# Mutations in a minibinder against a DUF1579 protein

The target was a DUF1579 domain-containing protein from Actinomycetes.

Target sequence: MRNEAMERLDVLVGSWRTTLSDAWFLEPPDRKVPGSATIEWLGEAFVVLRWTMDGEDGQAASEMVLVLGRSDTRDAYTALYHDERGVCRVFAMTFDGTNWSLSREDPDMFQRFVAEVEPDRITGRWEASEDQGSTWRKDFDLVFEK

Starting binder sequence: MKRRRKFSEEEKEQIRAFIKRELNRLLEEMEAAGSSPGAIGAGVMDLFGALRDNYDEAYERLLAQ

Predicted complex (target, then binder):
């Protein structure tokens, strides 16, 4: 049985096409990088986001995974990130039905994702700080579309 | 074994320039090879995660050039 706060995440569920754009590392600056993500329930308890793409030439696709959960006693979400390198990161997460954020504050870098969620579109950006939160720079925009 | 390192602002600028160079090289190579948009997206996310989230790794690759 899902708790009420986790049920709120159902609006995220789906198969999404993604577009990465306006990244400081792209040339030319208006270049766009397509991708895809799936967001689905893991059983009835957790929501899992996978950024994964199969290579058409039989090459293995990369995968980032976020497992979204919530403490029912602290009114707080948590996202557990990991990828194929075995890197694991804990993100604080907020979601109010429209505004979605992820953040981590690790010794070498702070990162955050800030997005607005609509039924068929998630419009977000990733930012990073190399100085413990004093200044932030956008890494890229990331848009999800059904 | 690897020590956590503080990078000077000049070193950070070099690391960021290296990351940009490597990601654009990857994009150009995959597009020239006719890779699918999905494969290109996966490649970008992989390399970005490896270098952006680990400046020690990026710096080691920079020094190896």
């Amino acid at each position: 049985m899902r708790n009420e706060a986790m049920e709120r995440l159902d609006v995220l569920v789906g198969s999404w096409r993604t577009t990465l754009s306006d990244a400081w590392f792209l040339e030319p600056p208006d270049r766009k990088v397509p991708g895809s993500a799936t967001i689905e329930w893991l059983g009835e308890a957790f929501v899992v986001l996978r950024w994964t793409m199969d290579g058409e030439d039989g090459q293995a696709a990369s995968e980032m995974v976020l497992v979204l959960g919530r403490s029912d006693t602290r009114d707080a979400y948590t996202a557990l990130y990991h990828d194929e390198r075995g890197v694991c990161r804990v993100f604080a997460m907020t979601f109010d039905g429209t505004n979605w954020s992820l953040s981590r504050e690790d010794p070498d870098m702070f990162q955050r994702f800030v997005a607005e969620v609509e039924p068929d579109r998630i419009t977000g950006r990733w930012e990073a700080s190399e100085d413990q939160g004093s200044t932030w720079r956008k890494d890229f925009d990331l848009v999800f579309e059904k | 074994m690897k020590r956590r390192r503080k990078f000077s602002e000049e070193e950070k600028e070099q690391i960021r320039a290296f990351i940009k160079r490597e990601l654009n090289r990857l994009l150009e190579e995959m597009e020239a090879a006719g890779s699918s948009p999905g494969a290109i997206g996966a490649g970008v996310m992989d390399l970005f995660g490896a270098l952006r989230d680990n400046y020690d790794e990026a710096y080691e690759r920079l020094l190896a050039q």

All structures and binding outcomes here were computed, and none was checked by experiment.

## Candidate 1: Arg16Ile

Arg16Ile, in helix 1 of the starting binder, greatly reduced predicted binding. The arginine had rested against target Trp24 and formed a salt bridge with target Glu130, despite the nearby positive charge of target Arg137. With isoleucine, the binder could not be placed reliably. A short, uncharged side chain probably could not serve both the ring and the carboxylate.

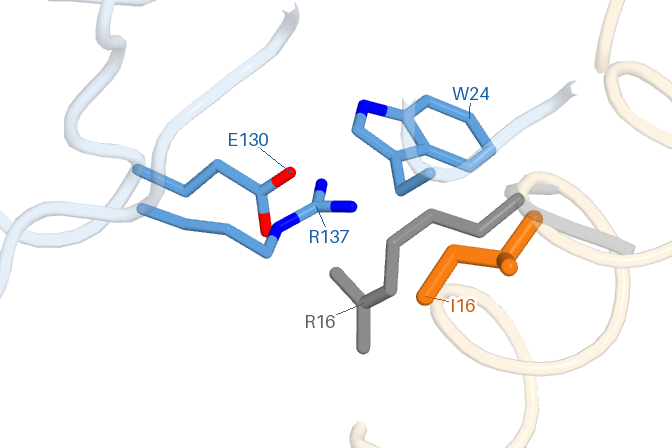
Arg16Ile laid onto the earlier design's pose, with the old side chain in gray, the new one in orange, and target Trp24, Glu130 and Arg137 in blue. In every panel, a dashed line is a polar contact in that particular model; some don't hold up in repeat predictions, and the text doesn't count them.

## Candidate 2: Leu27Ala/Gly49Phe

Leu27Ala/Gly49Phe gave a better predicted binder than the start and became the running best. In helix 1, Leu27 had leaned on target Arg31 and Val33, whereas alanine only grazed Arg31. In helix 2, position 49 made marginal contact with target Arg85 both before and after.

The binder also shifted on the target. Its Ser35 and Ala39 reached target Glu56 and its Arg16 settled against target Arg137, while its Pro37 left target Pro34 and its Met45 left target Trp51 and Met64. This repositioning may explain the gain, but neither mutation could be credited alone.

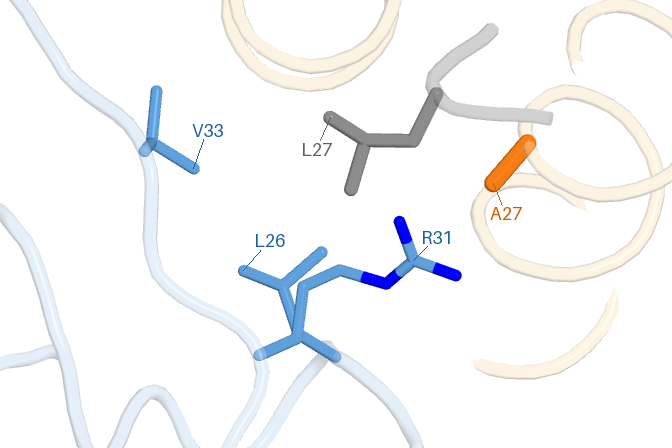
Leu27Ala with target Leu26, Arg31 and Val33.

## Candidate 3: Arg16Glu

Arg16Glu was predicted to be highly damaging to the new running best. Arginine had lain against target Trp24 and Arg137 while pairing with target Glu130, and the mutant had no dependable bound arrangement. Glutamate might in principle have suited Arg137, but replacing attraction to Glu130 with repulsion apparently mattered more.

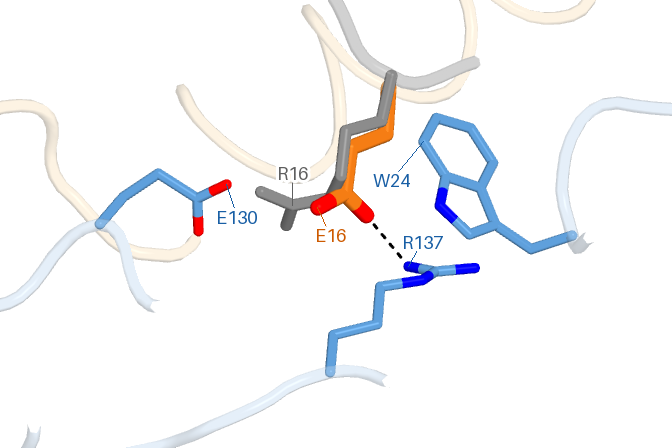
Arg16Glu with target Trp24, Glu130 and Arg137.

## Candidate 4: Asp46Ala/Arg52Gln

The predicted effect of Asp46Ala/Arg52Gln, both in helix 2, was negative. Alanine gave up the hydrogen bond from Asp46 to target Ser62. Glutamine stayed against target Met109, but offered only a hydrogen bond to target Asp139 where Arg52 had formed salt bridges with target Glu130 and Asp139. Removing a positive charge from this acidic patch was a plausible cause, although the mutations were not tested separately.

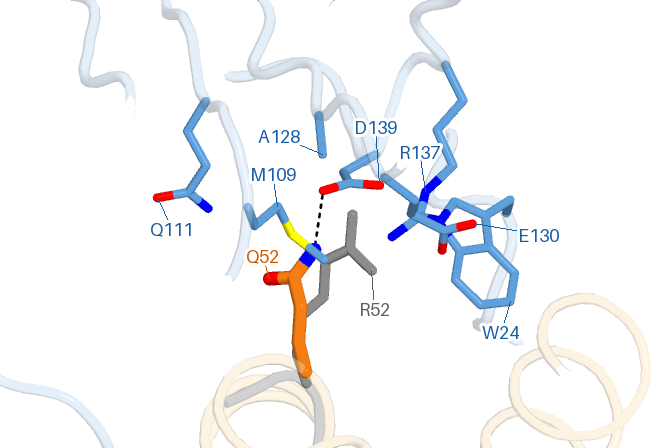
Arg52Gln and nearby target residues, including Met109, Glu130, Arg137 and Asp139.

## Candidate 5: Tyr55Trp

Tyr55Trp, in helix 3, made a poorer predicted binder than the running best. Tyrosine had both lain against target Glu130 and hydrogen-bonded to it, while tryptophan kept the packing alone. Binder Lys12 also lost its hydrogen bond to the backbone of Glu130. The tyrosine hydroxyl seemed to be worth more beside this glutamate than a larger ring.

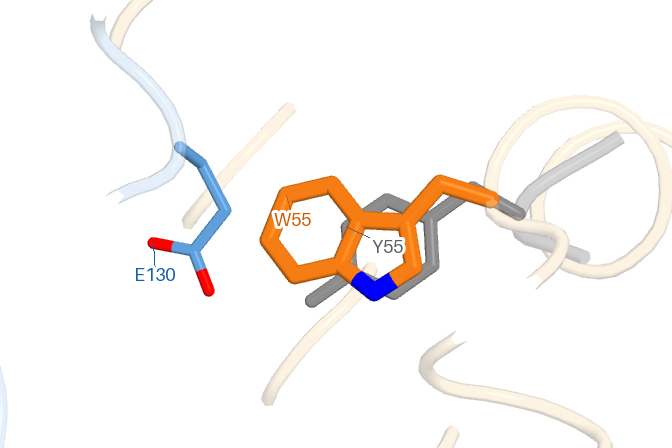
Tyr55Trp beside target Glu130.

## Candidate 6: Arg16Trp

With Arg16Trp, predicted binding was sharply reduced, and the modelled complex became uncertain. Tryptophan offered ample surface for target Trp24, but no charge to replace the salt bridge to target Glu130. Branched, acidic and aromatic replacements had now fared alike, suggesting that this position needed the reach and positive charge of arginine.

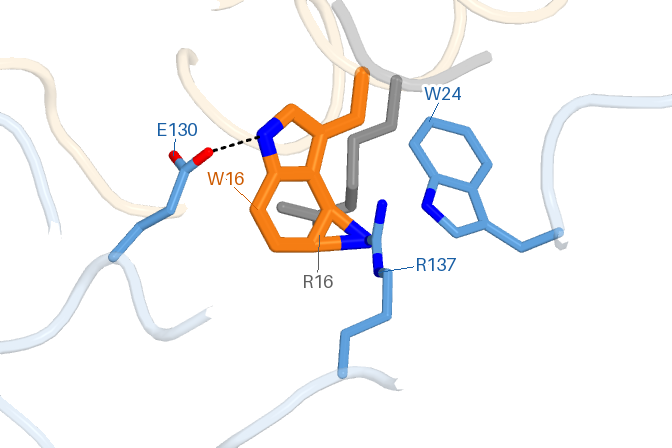
Arg16Trp with target Trp24, Glu130 and Arg137.

## Candidate 7: Ala17Glu

Ala17Glu was predicted to be neutral and was not carried forward. Neither side chain made lasting contact with the target. Consecutive residues in a helix point about 100 degrees apart, which probably explains why position 17 accepted a glutamate when its neighbour in helix 1 did not.

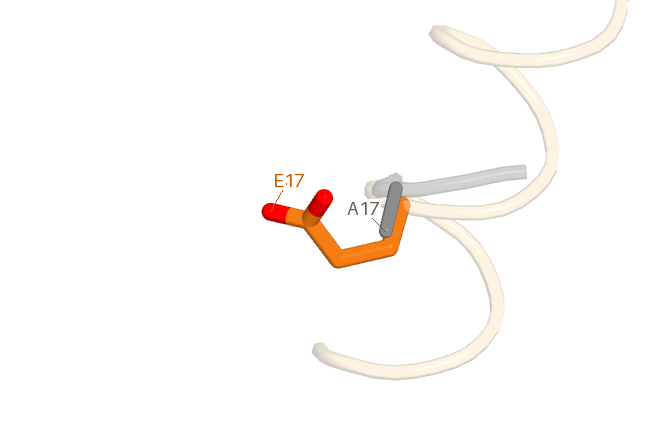
Ala17Glu, with no target residue near enough to be drawn.

## Candidate 8: Phe48Glu

Phe48Glu, in helix 2, was predicted to be strongly deleterious. The phenylalanine had nestled against Trp24 and Phe25, adjacent aromatic residues in a target loop, and no convincing binding mode emerged without it. Glutamate removed the ring and probably put a charge where shedding water would be costly.

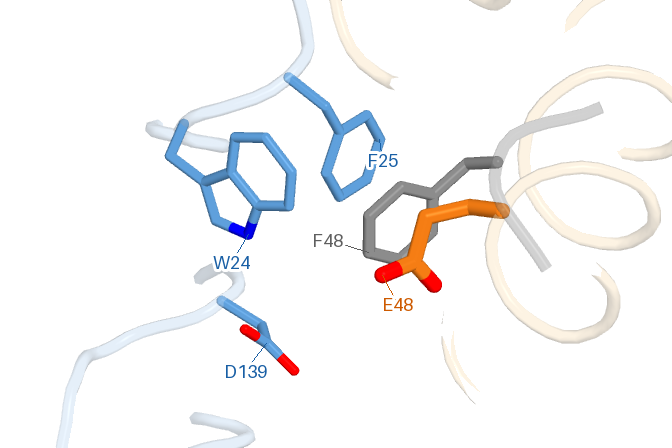
Phe48Glu with target Trp24, Phe25 and Asp139.

## Candidate 9: Lys20Phe/Arg52Ser

Lys20Phe/Arg52Ser produced a far poorer predicted binder, whose position on the target was unresolved. In helix 1, Lys20 had run alongside target Phe25 and formed a salt bridge with target Glu27. In helix 2, Arg52 had paired with target Glu130 and Asp139. Both helices thus lost a positive charge facing acidic partners, and either loss could have been responsible.

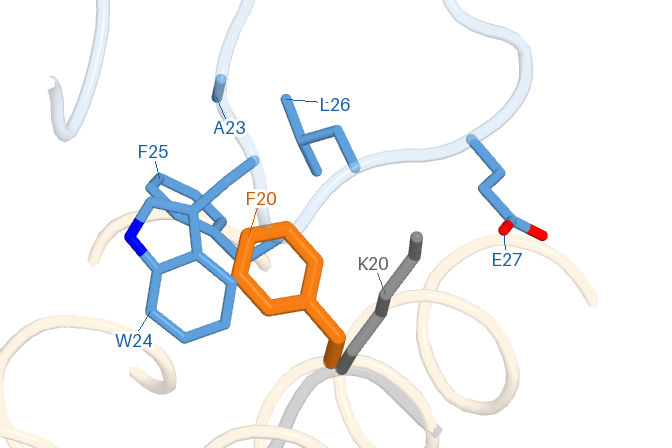
Lys20Phe laid onto the earlier design's pose, with target residues Ala23 to Glu27.

## Candidate 10: Lys20Ile

Lys20Ile had a large negative effect on predicted binding. Binder Arg52 was intact this time, yet the complex still could not be modelled with confidence, so replacing the lysine could be enough on its own. Isoleucine offered hydrocarbon for target Phe25 but, like phenylalanine, no charge for target Glu27. That salt bridge was probably important.

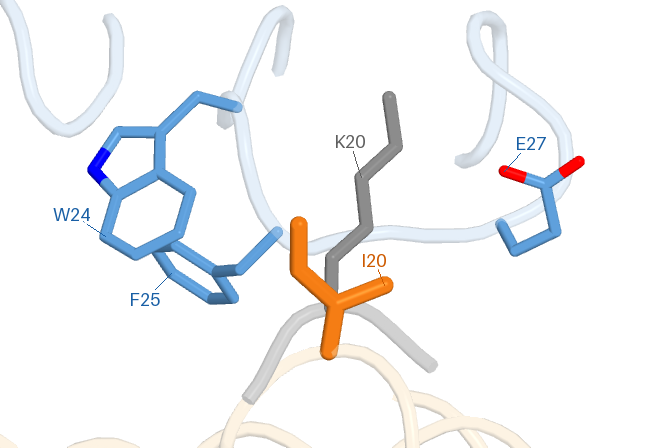
Lys20Ile with target Trp24, Phe25 and Glu27.

## Candidate 11: Ala27Asp/Ser35Arg

Ala27Asp/Ser35Arg was predicted to be severely damaging. Binder Ala27 had only brushed target Arg31, while Ser35, in the loop after helix 1, had hydrogen-bonded to target Glu56. The new charges looked complementary to those neighbours, yet no reliable complex resulted. The earlier contacts did not explain so large a loss or show which mutation caused it.

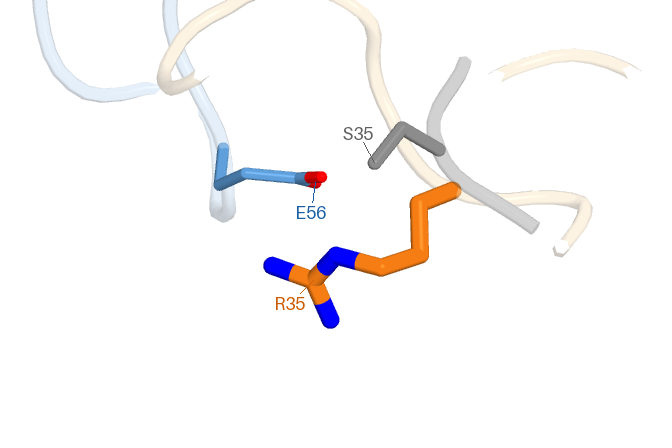
Ser35Arg laid onto the earlier design's pose, beside target Glu56.

## Candidate 12: Val44Pro

Predicted binding was greatly reduced by Val44Pro. Valine had made a hydrophobic contact with target Leu26, and the proline variant lacked a well-defined placement. Proline has no backbone amide hydrogen to donate within a helix, so it may have distorted helix 2 just ahead of binder Met45 and Phe48.

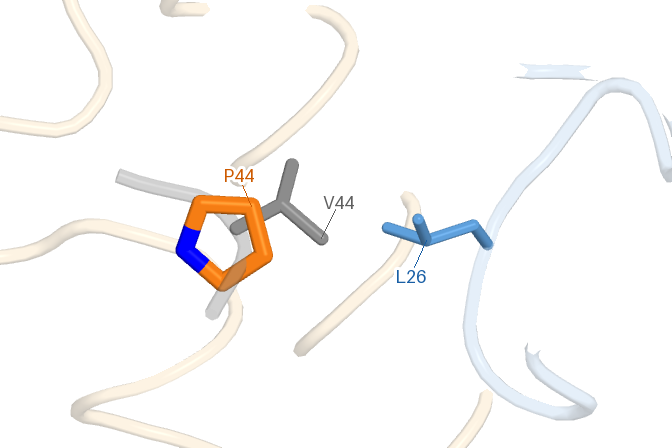
Val44Pro beside target Leu26.

## Candidate 13: Phe48Leu

Phe48Leu made a much poorer predicted binder than the running best. Leucine preserved the hydrophobic character facing target Trp24 and Phe25, but the binder's docking still became uncertain. Together with Phe48Glu, this suggested that the site needed the size and flat face of an aromatic ring as well as a nonpolar surface.

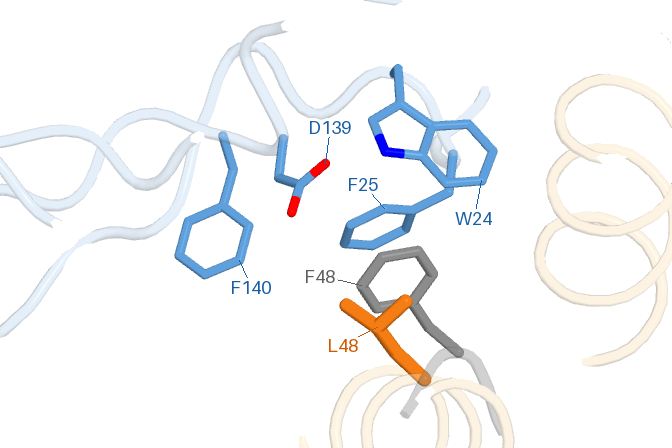
Phe48Leu with target Trp24, Phe25, Asp139 and Phe140.

## Candidate 14: Val44Ile/Phe48Leu

The predicted effect of Val44Ile/Phe48Leu was strongly negative, again with no trustworthy bound structure. Enlarging the side chain that had met target Leu26 did not compensate for removing the ring beside target Trp24 and Phe25. Because Phe48Leu alone had caused a large loss, this candidate said little about isoleucine at position 44.

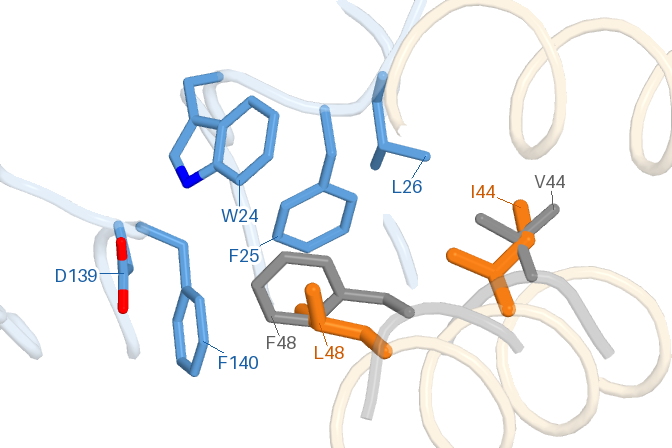
Val44Ile/Phe48Leu with target Trp24, Phe25, Leu26, Asp139 and Phe140.

## Candidate 15: Glu31Gly

Glu31Gly, in helix 1, improved predicted binding and was kept in the running best. Binder Glu31 had formed a salt bridge with target Arg31 in the starting design, but had no persistent partner after Leu27Ala/Gly49Phe. Glycine had none either. Elsewhere, binder Asp46 gained packing against target Ser62, and binder Ser35 lost its hydrogen bond to target Glu56. These small changes did not clearly explain the improvement.

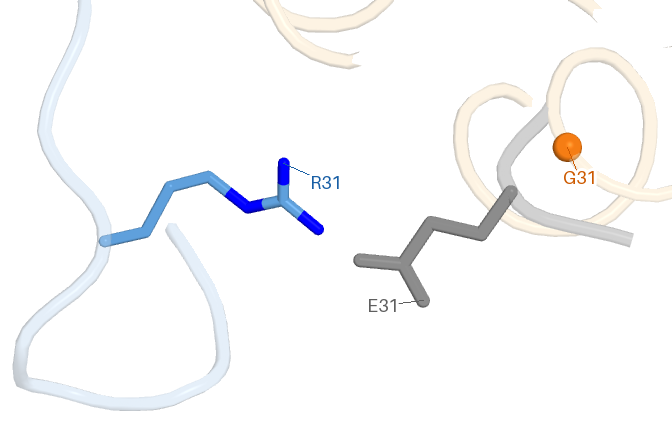
Glu31Gly in the binder, with target Arg31.

## Candidate 16: Leu23Val

Leu23Val, also in helix 1, was predicted to be beneficial and was carried forward. Leucine had pressed against target Phe25, whereas valine only skimmed target Phe25 and Leu26. Meanwhile, binder Asn24 gained a hydrogen bond to the backbone of Phe25, an interaction also seen in the starting design. The smaller side chain may have let the helix sit more comfortably against this loop.

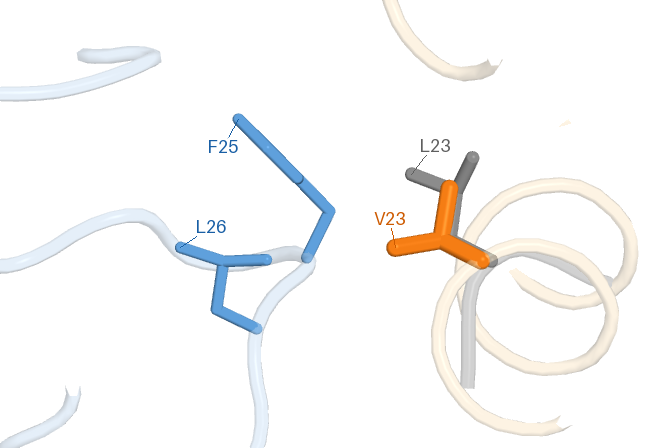
Leu23Val with target Phe25 and Leu26.

## The overall best design: Leu23Val/Leu27Ala/Glu31Gly/Gly49Phe

Candidate 16 was the best of the series and a far better predicted binder than the start.

Final binder sequence: MKRRRKFSEEEKEQIRAFIKREVNRLAEEMGAAGSSPGAIGAGVMDLFFALRDNYDEAYERLLAQ

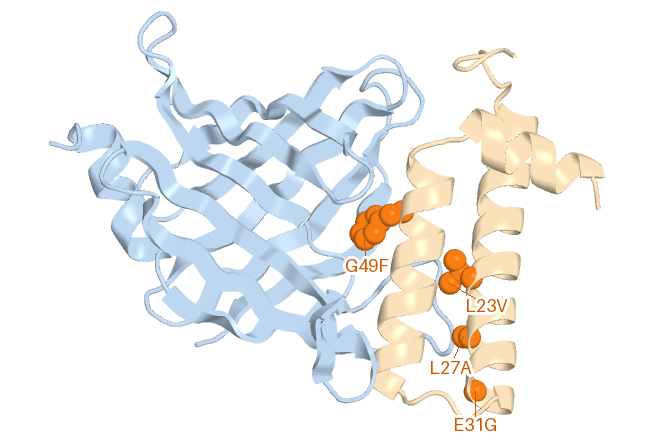
The whole final complex, with the target in pale blue, the binder in pale orange, and the side chains that differ from the start as orange spheres.

## What this target wants from a binder

The predictions favored a close fit around the target loop from Trp24 to Glu27. Binder Phe48 supplied an aromatic ring that leucine could not replace, and Lys20 supplied a long, positive side chain for target Glu27. Binder Ile19 and Val44 added hydrophobic contacts, while Asn24 hydrogen-bonded to the loop's backbone.

Around target Glu130 and Asp139, the predictions favored positive charges and hydrogen-bond donors: arginine at binder position 16, tyrosine at 55 and probably arginine at 52, which was only mutated alongside other residues. In the final model, binder Met45 and Phe49 also covered hydrophobic target residues including Trp51, Met53 and Phe140, and binder Asp53 paired with target Arg85 and Arg89, although none of these binder positions was tested alone.

Smaller side chains were favored at binder positions 23 and 31, as was alanine at 27 in combination with Phe49. The predictions argued against replacing the binder's Arg16, Lys20, Phe48 or Tyr55, putting proline at position 44, or adding charges merely because opposite ones lay nearby.